The target is a RusA family crossover junction endodeoxyribonuclease from Betaproteobacteria. Its binding site combines a largely hydrophobic helix face, charged at one end, with the N-terminal strand and a loop near the C-terminus.

Target sequence: MILLPYPVSANRYWRTFRNRTVRSAEATKYRKEAQLAFLLAGSKKIDGPVRVAIKFHPRANKDGGASKSRLDIDNVIKVTLDALNGLAYDDDKQVVAVSAELSTPIPCGGLTVTMEAA

Starting minibinder, 79 residues: QRIEFDRAYARRLLRFTIGVMRAYGKDFLELLDGEDYPEESKEKLRRLIREEENAEELVEEFTEEDFKILFRGMERILA

A model of the two together, with the target as the first chain:
């Protein structure tokens, strides 16, 4: 299990450069943060089929409720799988199952990600 | 691929953890009391939670192990 910062939206994660889709500077930074979180968690790369479970923690309002101004969960899935690509697994084709669900709000939002060999 | 500890990125992740620490700091302190971590690491983390205004300065003394304890503790609380 690893804890990641609130994801960059897909619209800000990728950009077009010379007719190619490339990672933005924000995406590159998010991936470096994911690398450190992976190290700090003591996680190891999986060499075979992978199951990924994502808990999406919305930002908490001052009253403790979940912010309604949040990313769509499909947006979160796309960014999360890319941030872990080349880190938790060598190729995202190794991912044979993915789930994502809203979870408990936290002050800055974030993700908890569980990865296991399938 | 070998991932190396990077203090600059660890400090950036601090902003994320400060928010969690404010919301769940009491639970984290209880977790530390129940774990067999080095007492020096526990004291650093207790100060980080209690002395929020000094967080940037305190983190300068954090080892890689101190960051691991912090993040793994927050993961357990949010699980």
């Amino acid at each position: 299990m690893i804890l990641l910062p609130y994801p960059v939206s897909a619209n800000r994660y990728w950009r077009t450069f010379r007719n190619r889709t490339v990672r933005s500077a924000e995406a590159t930074k998010y991936r470096k943060e994911a690398q450190l979180a992976f190290l700090l968690a003591g996680s190891k790369k999986i060499d075979g089929p992978v199951r990924v479970a994502i808990k999406f923690h919305p930002r908490a309002n001052k009253d403790g409720g979940a912010s309604k101004s949040r990313l769509d969960i499909d947006n979160v899935i796309k960014v999360t799988l890319d941030a872990l690509n080349g880190l938790a697994y060598d190729d995202d084709k190794q991912v044979v199952a993915v789930s994502a669900e809203l979870s408990t709000p936290i002050p800055c939002g974030g993700l908890t990600v569980t990865m296991e060999a399938a | 691929q070998r991932i190396e500890f990077d203090r600059a990125y660890a400090r950036r992740l601090l902003r994320f953890t400060i928010g969690v620490m404010r919301a769940y700091g009491k639970d984290f302190l209880e977790l530390l009391d129940g774990e067999d971590y080095p007492e020096e690491s526990k004291e650093k983390l207790r100060r980080l939670i209690r002395e929020e205004e000094n967080a940037e300065e305190l983190v300068e003394e954090f080892t890689e192990e101190d960051f691991k304890i912090l993040f793994r503790g927050m993961e357990r609380i949010l699980a």

Binder helix 1 runs from target K29, K32 and E33 past target P5 to target I106, while helix 4 covers target M1 to L3, L40 and A41. The binder's I3 rests against target Q35, F38, L39 and L87. All structures are computer models, and the effects on binding are predicted from them rather than measured. Each variant carries substitutions in the binder and is compared with the reference, the best design so far.

R72L, in helix 4, is predicted to bind worse than the starting design. The arginine hydrogen-bonds to the backbone of target L40 and lies against target A41. Leucine's side chain cannot make that bond, a plausible cause, although the variant cannot be placed reliably on the target.

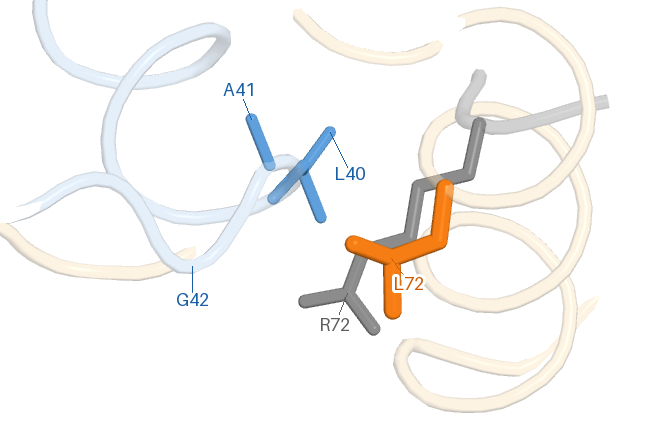
R72L near target L40, A41 and G42, with the old side chain in gray, the new one in orange and target residues in blue. In every panel, a dashed line is a polar contact in that particular model; only those that persist from model to model count as bonds in the text.

With R72K, predicted binding is essentially unchanged, and arginine stays. Lysine only grazes target L40 and A41, so the hydrogen bond seems dispensable. A long, positively charged side chain may be what leucine fails to supply.

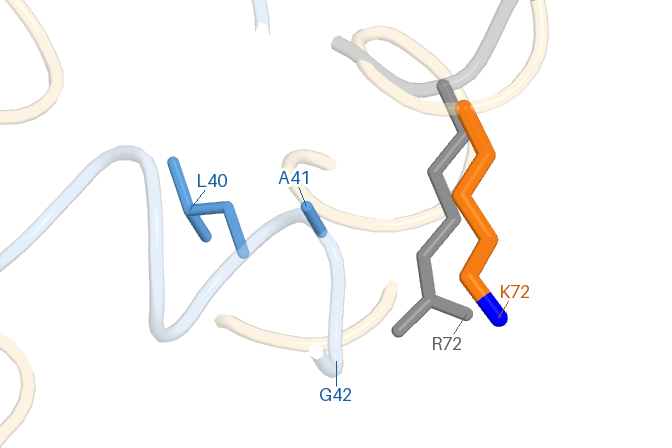
R72K beside target L40, A41 and G42.

L13N, in helix 1, is predicted to be deleterious. Leucine sits against target P5, E33 and L36, and the asparagine variant has no dependable pose. In this background, a small polar amide is probably a poor replacement for that nonpolar packing.

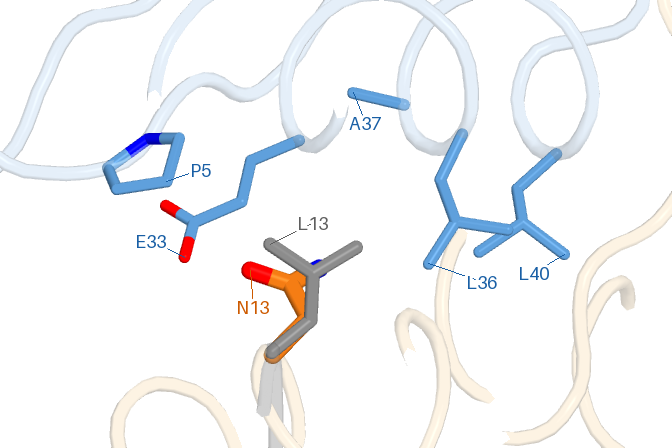
L13N among target P5, E33, L36, A37 and L40.

Predicted affinity is lower with E4M, in the binder's N-terminal loop. Glutamate merely brushes target L39, and the variant's placement is uncertain, so the contacts do not explain the loss.

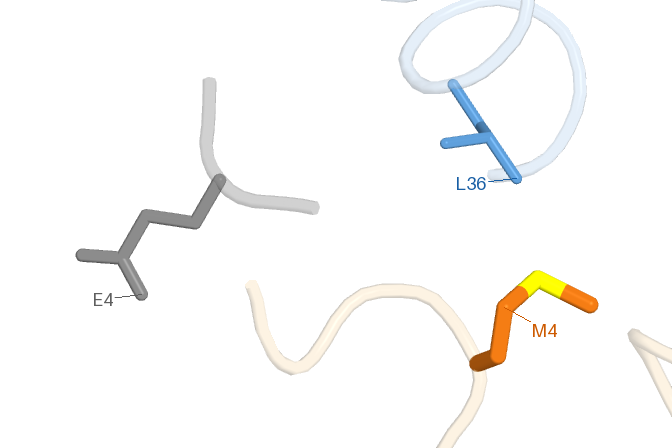
E4M near target L36, with the variant laid onto the reference pose.

F16N, in helix 1, is predicted to boost binding greatly, and the variant becomes the reference. Phenylalanine covers target L3, L4 and P5, whereas asparagine keeps the proline contact and hydrogen-bonds to target E33. Binder Y9 gains contact with target K29 and L36, and binder R12 with target E33, while binder A79 leaves target M1. A small hydrogen-bond donor may suit this spot beside an acid better than a bulky ring, letting the helix settle against the target.

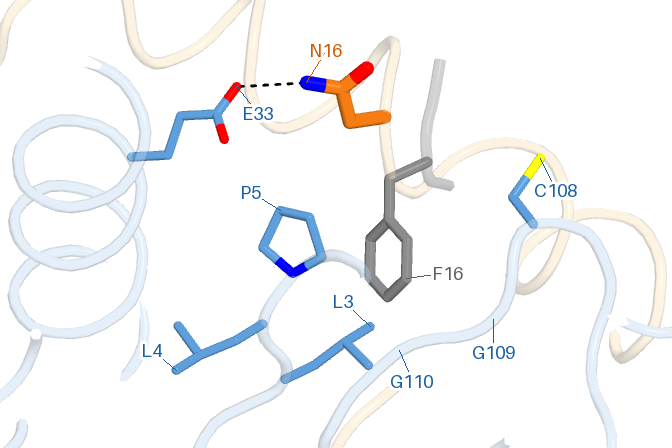
F16N with target L3, L4, P5, E33 and C108 to G110.

Next door, T17R is predicted to bind far worse. Threonine touches target L3 and P5. Arginine gives up the proline and adds a hydrogen bond to the backbone of target L3, but binder Y9 loses target L36 and binder R12 loses its packing against target K29 and E33. Here, fitting the longer side chain appears to cost more along the helix than the new bond returns.

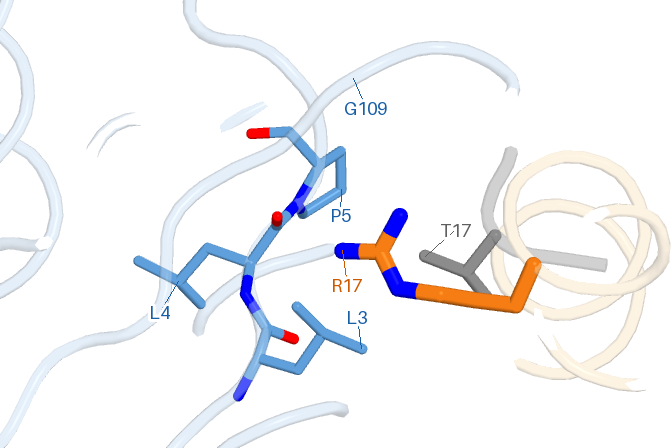
T17R beside target L3, L4, P5 and G109.

F71H, in helix 4, sharply reduces predicted binding. Phenylalanine makes a hydrophobic contact with target L40, and no trustworthy pose emerges with histidine. The more polar ring may be poorly accommodated among its present neighbours.

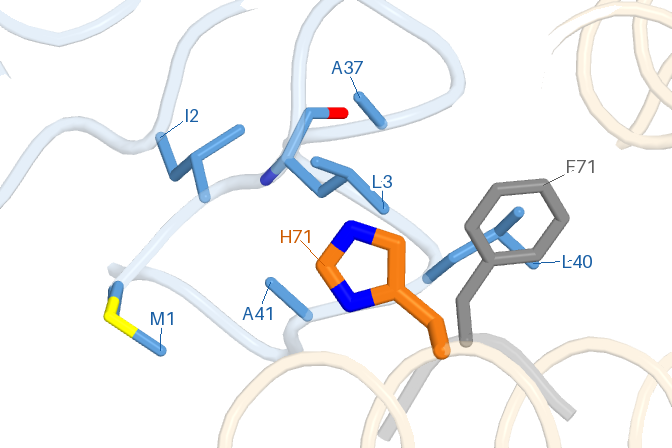
F71H with target M1 to L3, A37, L40 and A41.

Predicted affinity is also much lower with D6V, in the N-terminal loop. Aspartate has only a glancing contact with target L36, and the variant's binding mode is unresolved. The contacts offer no explanation, though this is the second acid in this loop whose hydrophobic replacement fares badly.

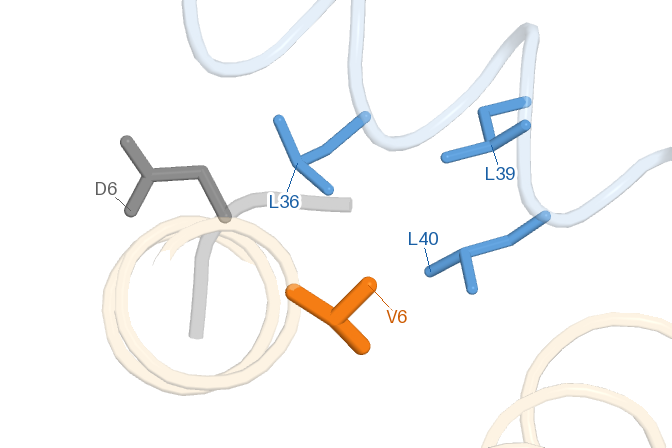
D6V near target L36, L39 and L40, with the variant laid onto the reference pose.

Combining T17R and F71H with E75A, in helix 4, improves predicted binding, and all three enter the reference. Binder H71 keeps the contact with target L40, adds target L3, A37 and A41, and hydrogen-bonds to the backbone of target L3. Binder R17 leans on target L3 and bonds to the backbone of target G109. At binder position 75, glutamate touches target M1, I2 and A41, while alanine retains only the methionine. Binder M74 also reaches target L3, and binder R72 bonds to the backbone of target A41, although helix 1 sheds some contacts.

Two of these substitutions are strongly unfavorable alone, so their effects do not simply add. Trimming the glutamate may make room for histidine to reach the target strand, but E75A is not tested alone and the gain belongs to the combination.

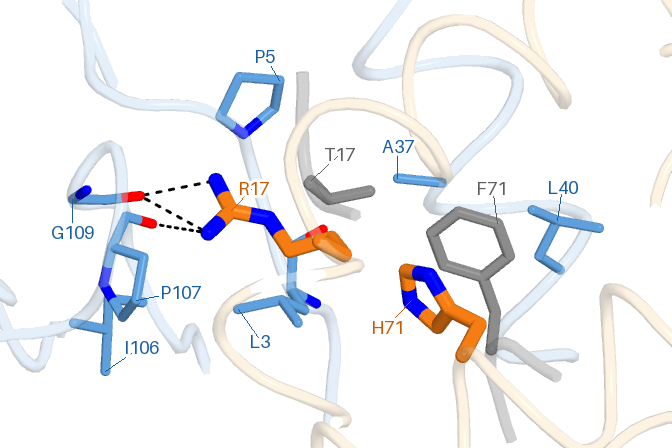
T17R and F71H with target L3, P5, A37, L40, I106 and G109.

L78E, at the end of helix 4, is predicted to be neutral and is not kept. Leucine contacts target L3, I106 and T112, while glutamate stays against target L3 and hydrogen-bonds to target T112. Binder R17 meanwhile moves its backbone bond from target G109 to target L111. The new polar contact may offset the lost hydrophobic packing.

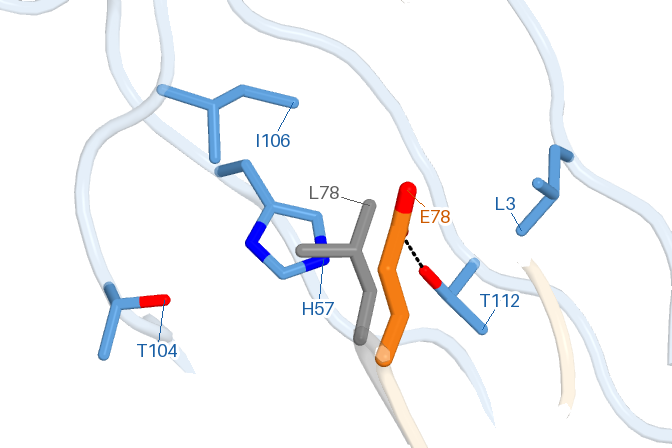
L78E among target L3, H57, T104, I106 and T112.

Together, F5W, V20L and H71R are predicted to diminish binding severely. In the reference, binder F5 in the loop touches target L40, binder V20 in helix 1 touches target I106, and binder H71 bridges the target's strand and helix. Every replacement is larger, so crowding is possible, but the variant has no reliable pose and no single substitution can be blamed.

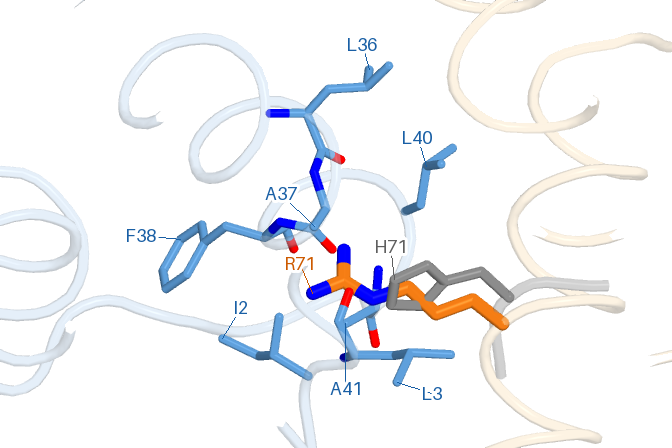
H71R near target I2, L3, A37, L40 and A41, with the variant laid onto the reference pose.

Tried on the current reference, L13N leaves predicted binding about the same, so leucine remains. Leucine now contacts target P5, L36 and A37, whereas asparagine only skims the first two. Binder F5 gains contact with target L36 and L39, which may compensate. The cost of this substitution evidently depends on the surrounding design.

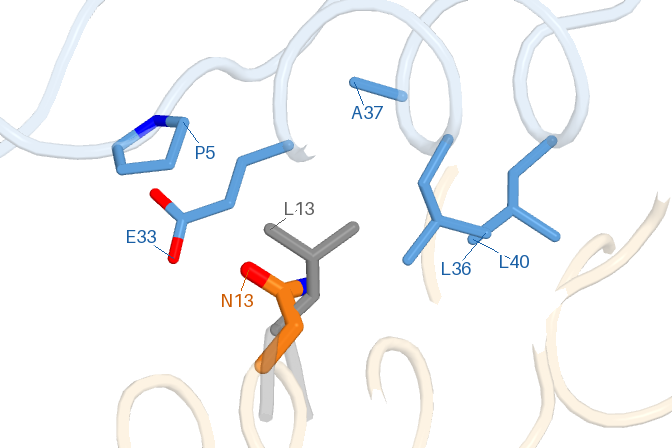
L13N beside target P5, E33, L36, A37 and L40.

A79Q, at the binder's C-terminus, is predicted to be beneficial and is carried forward. Both alanine and glutamine lie against target M1. The longer side chain might cover it more fully, but the contacts show no clear reason for the gain.

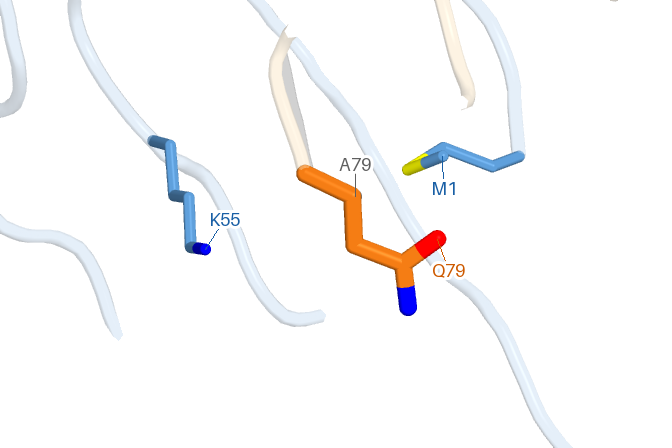
A79Q with target M1 and K55.

R76K, in helix 4, makes no appreciable difference to predicted affinity, and the reference stands. Neither side chain holds a lasting contact with the target, and the swap preserves the positive charge.

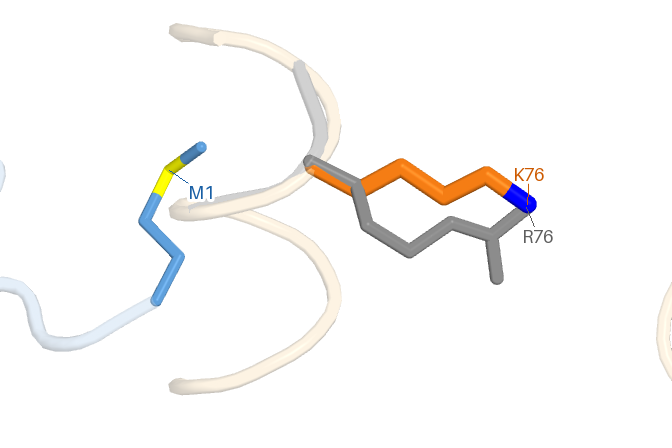
R76K shown with target M1.

Y9M, in helix 1, is predicted to bind about equally well and is not adopted. Methionine contacts target K32, E33 and L36 just as tyrosine does, suggesting that the aromatic ring is not essential. Contacts elsewhere are traded: for example, binder R12 loses its salt bridge to target E33, while binder N16 reaches target C108.

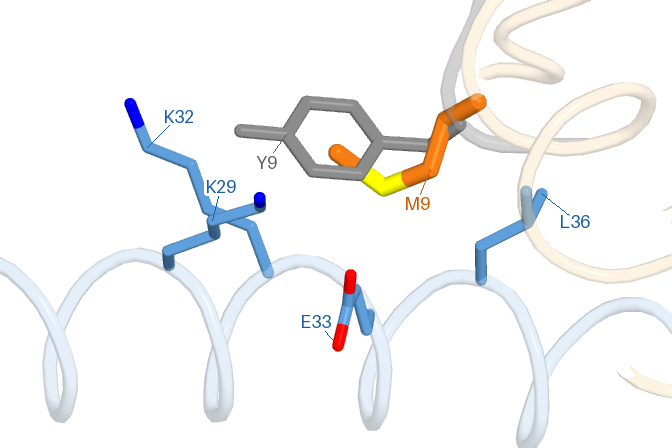
Y9M beside target K29, K32, E33 and L36.

With H71V, predicted affinity is far lower. Histidine spans target L3, A37, L40 and A41, but valine reaches only target L40 and loses the backbone hydrogen bond. The binder shifts, its helix 1 gaining contacts around target L3 and L4 while its I3 leaves target F38 and L87. A short, branched side chain seems unable to hold the earlier arrangement.

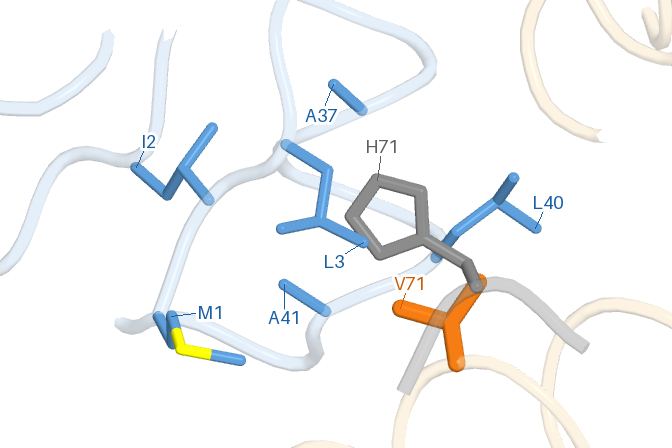
H71V with target M1 to L3, A37, L40 and A41.

The best design overall carries F16N, T17R, F71H, E75A and A79Q, and is predicted to bind far better than the start, with a confidently modelled interface.

Final sequence: QRIEFDRAYARRLLRNRIGVMRAYGKDFLELLDGEDYPEESKEKLRRLIREEENAEELVEEFTEEDFKILHRGMARILQ

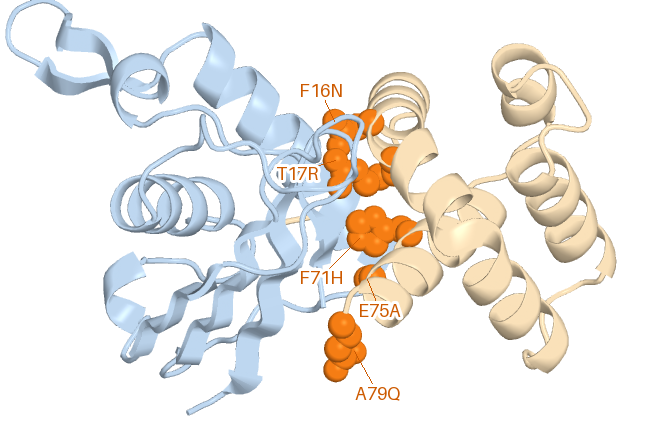
The final complex, with the target in pale blue, the binder in pale orange and side chains that differ from the start as orange spheres.

The predictions favor a binder that covers the target's hydrophobic surface and hydrogen-bonds to its backbone. Binder I3, F5 and F67 cover the helix around target L39 and L40, while binder V20, M74 and L78 cover the patch at target L3 and I106. Histidine at binder position 71 links the target's strand and helix, but is favored only in the combination with R17 and A75. Position 16 favors a small polar asparagine over phenylalanine, and position 79 glutamine over alanine. Position 72 suits a long basic side chain, position 9 accepts tyrosine or methionine, position 78 tolerates glutamate, and leucine is the safer choice at 13.

The predictions argue against hydrophobic replacements for binder E4 and D6, leucine at 72, valine at 71, enlarging positions 5, 20 and 71 together, and introducing T17R or F71H alone.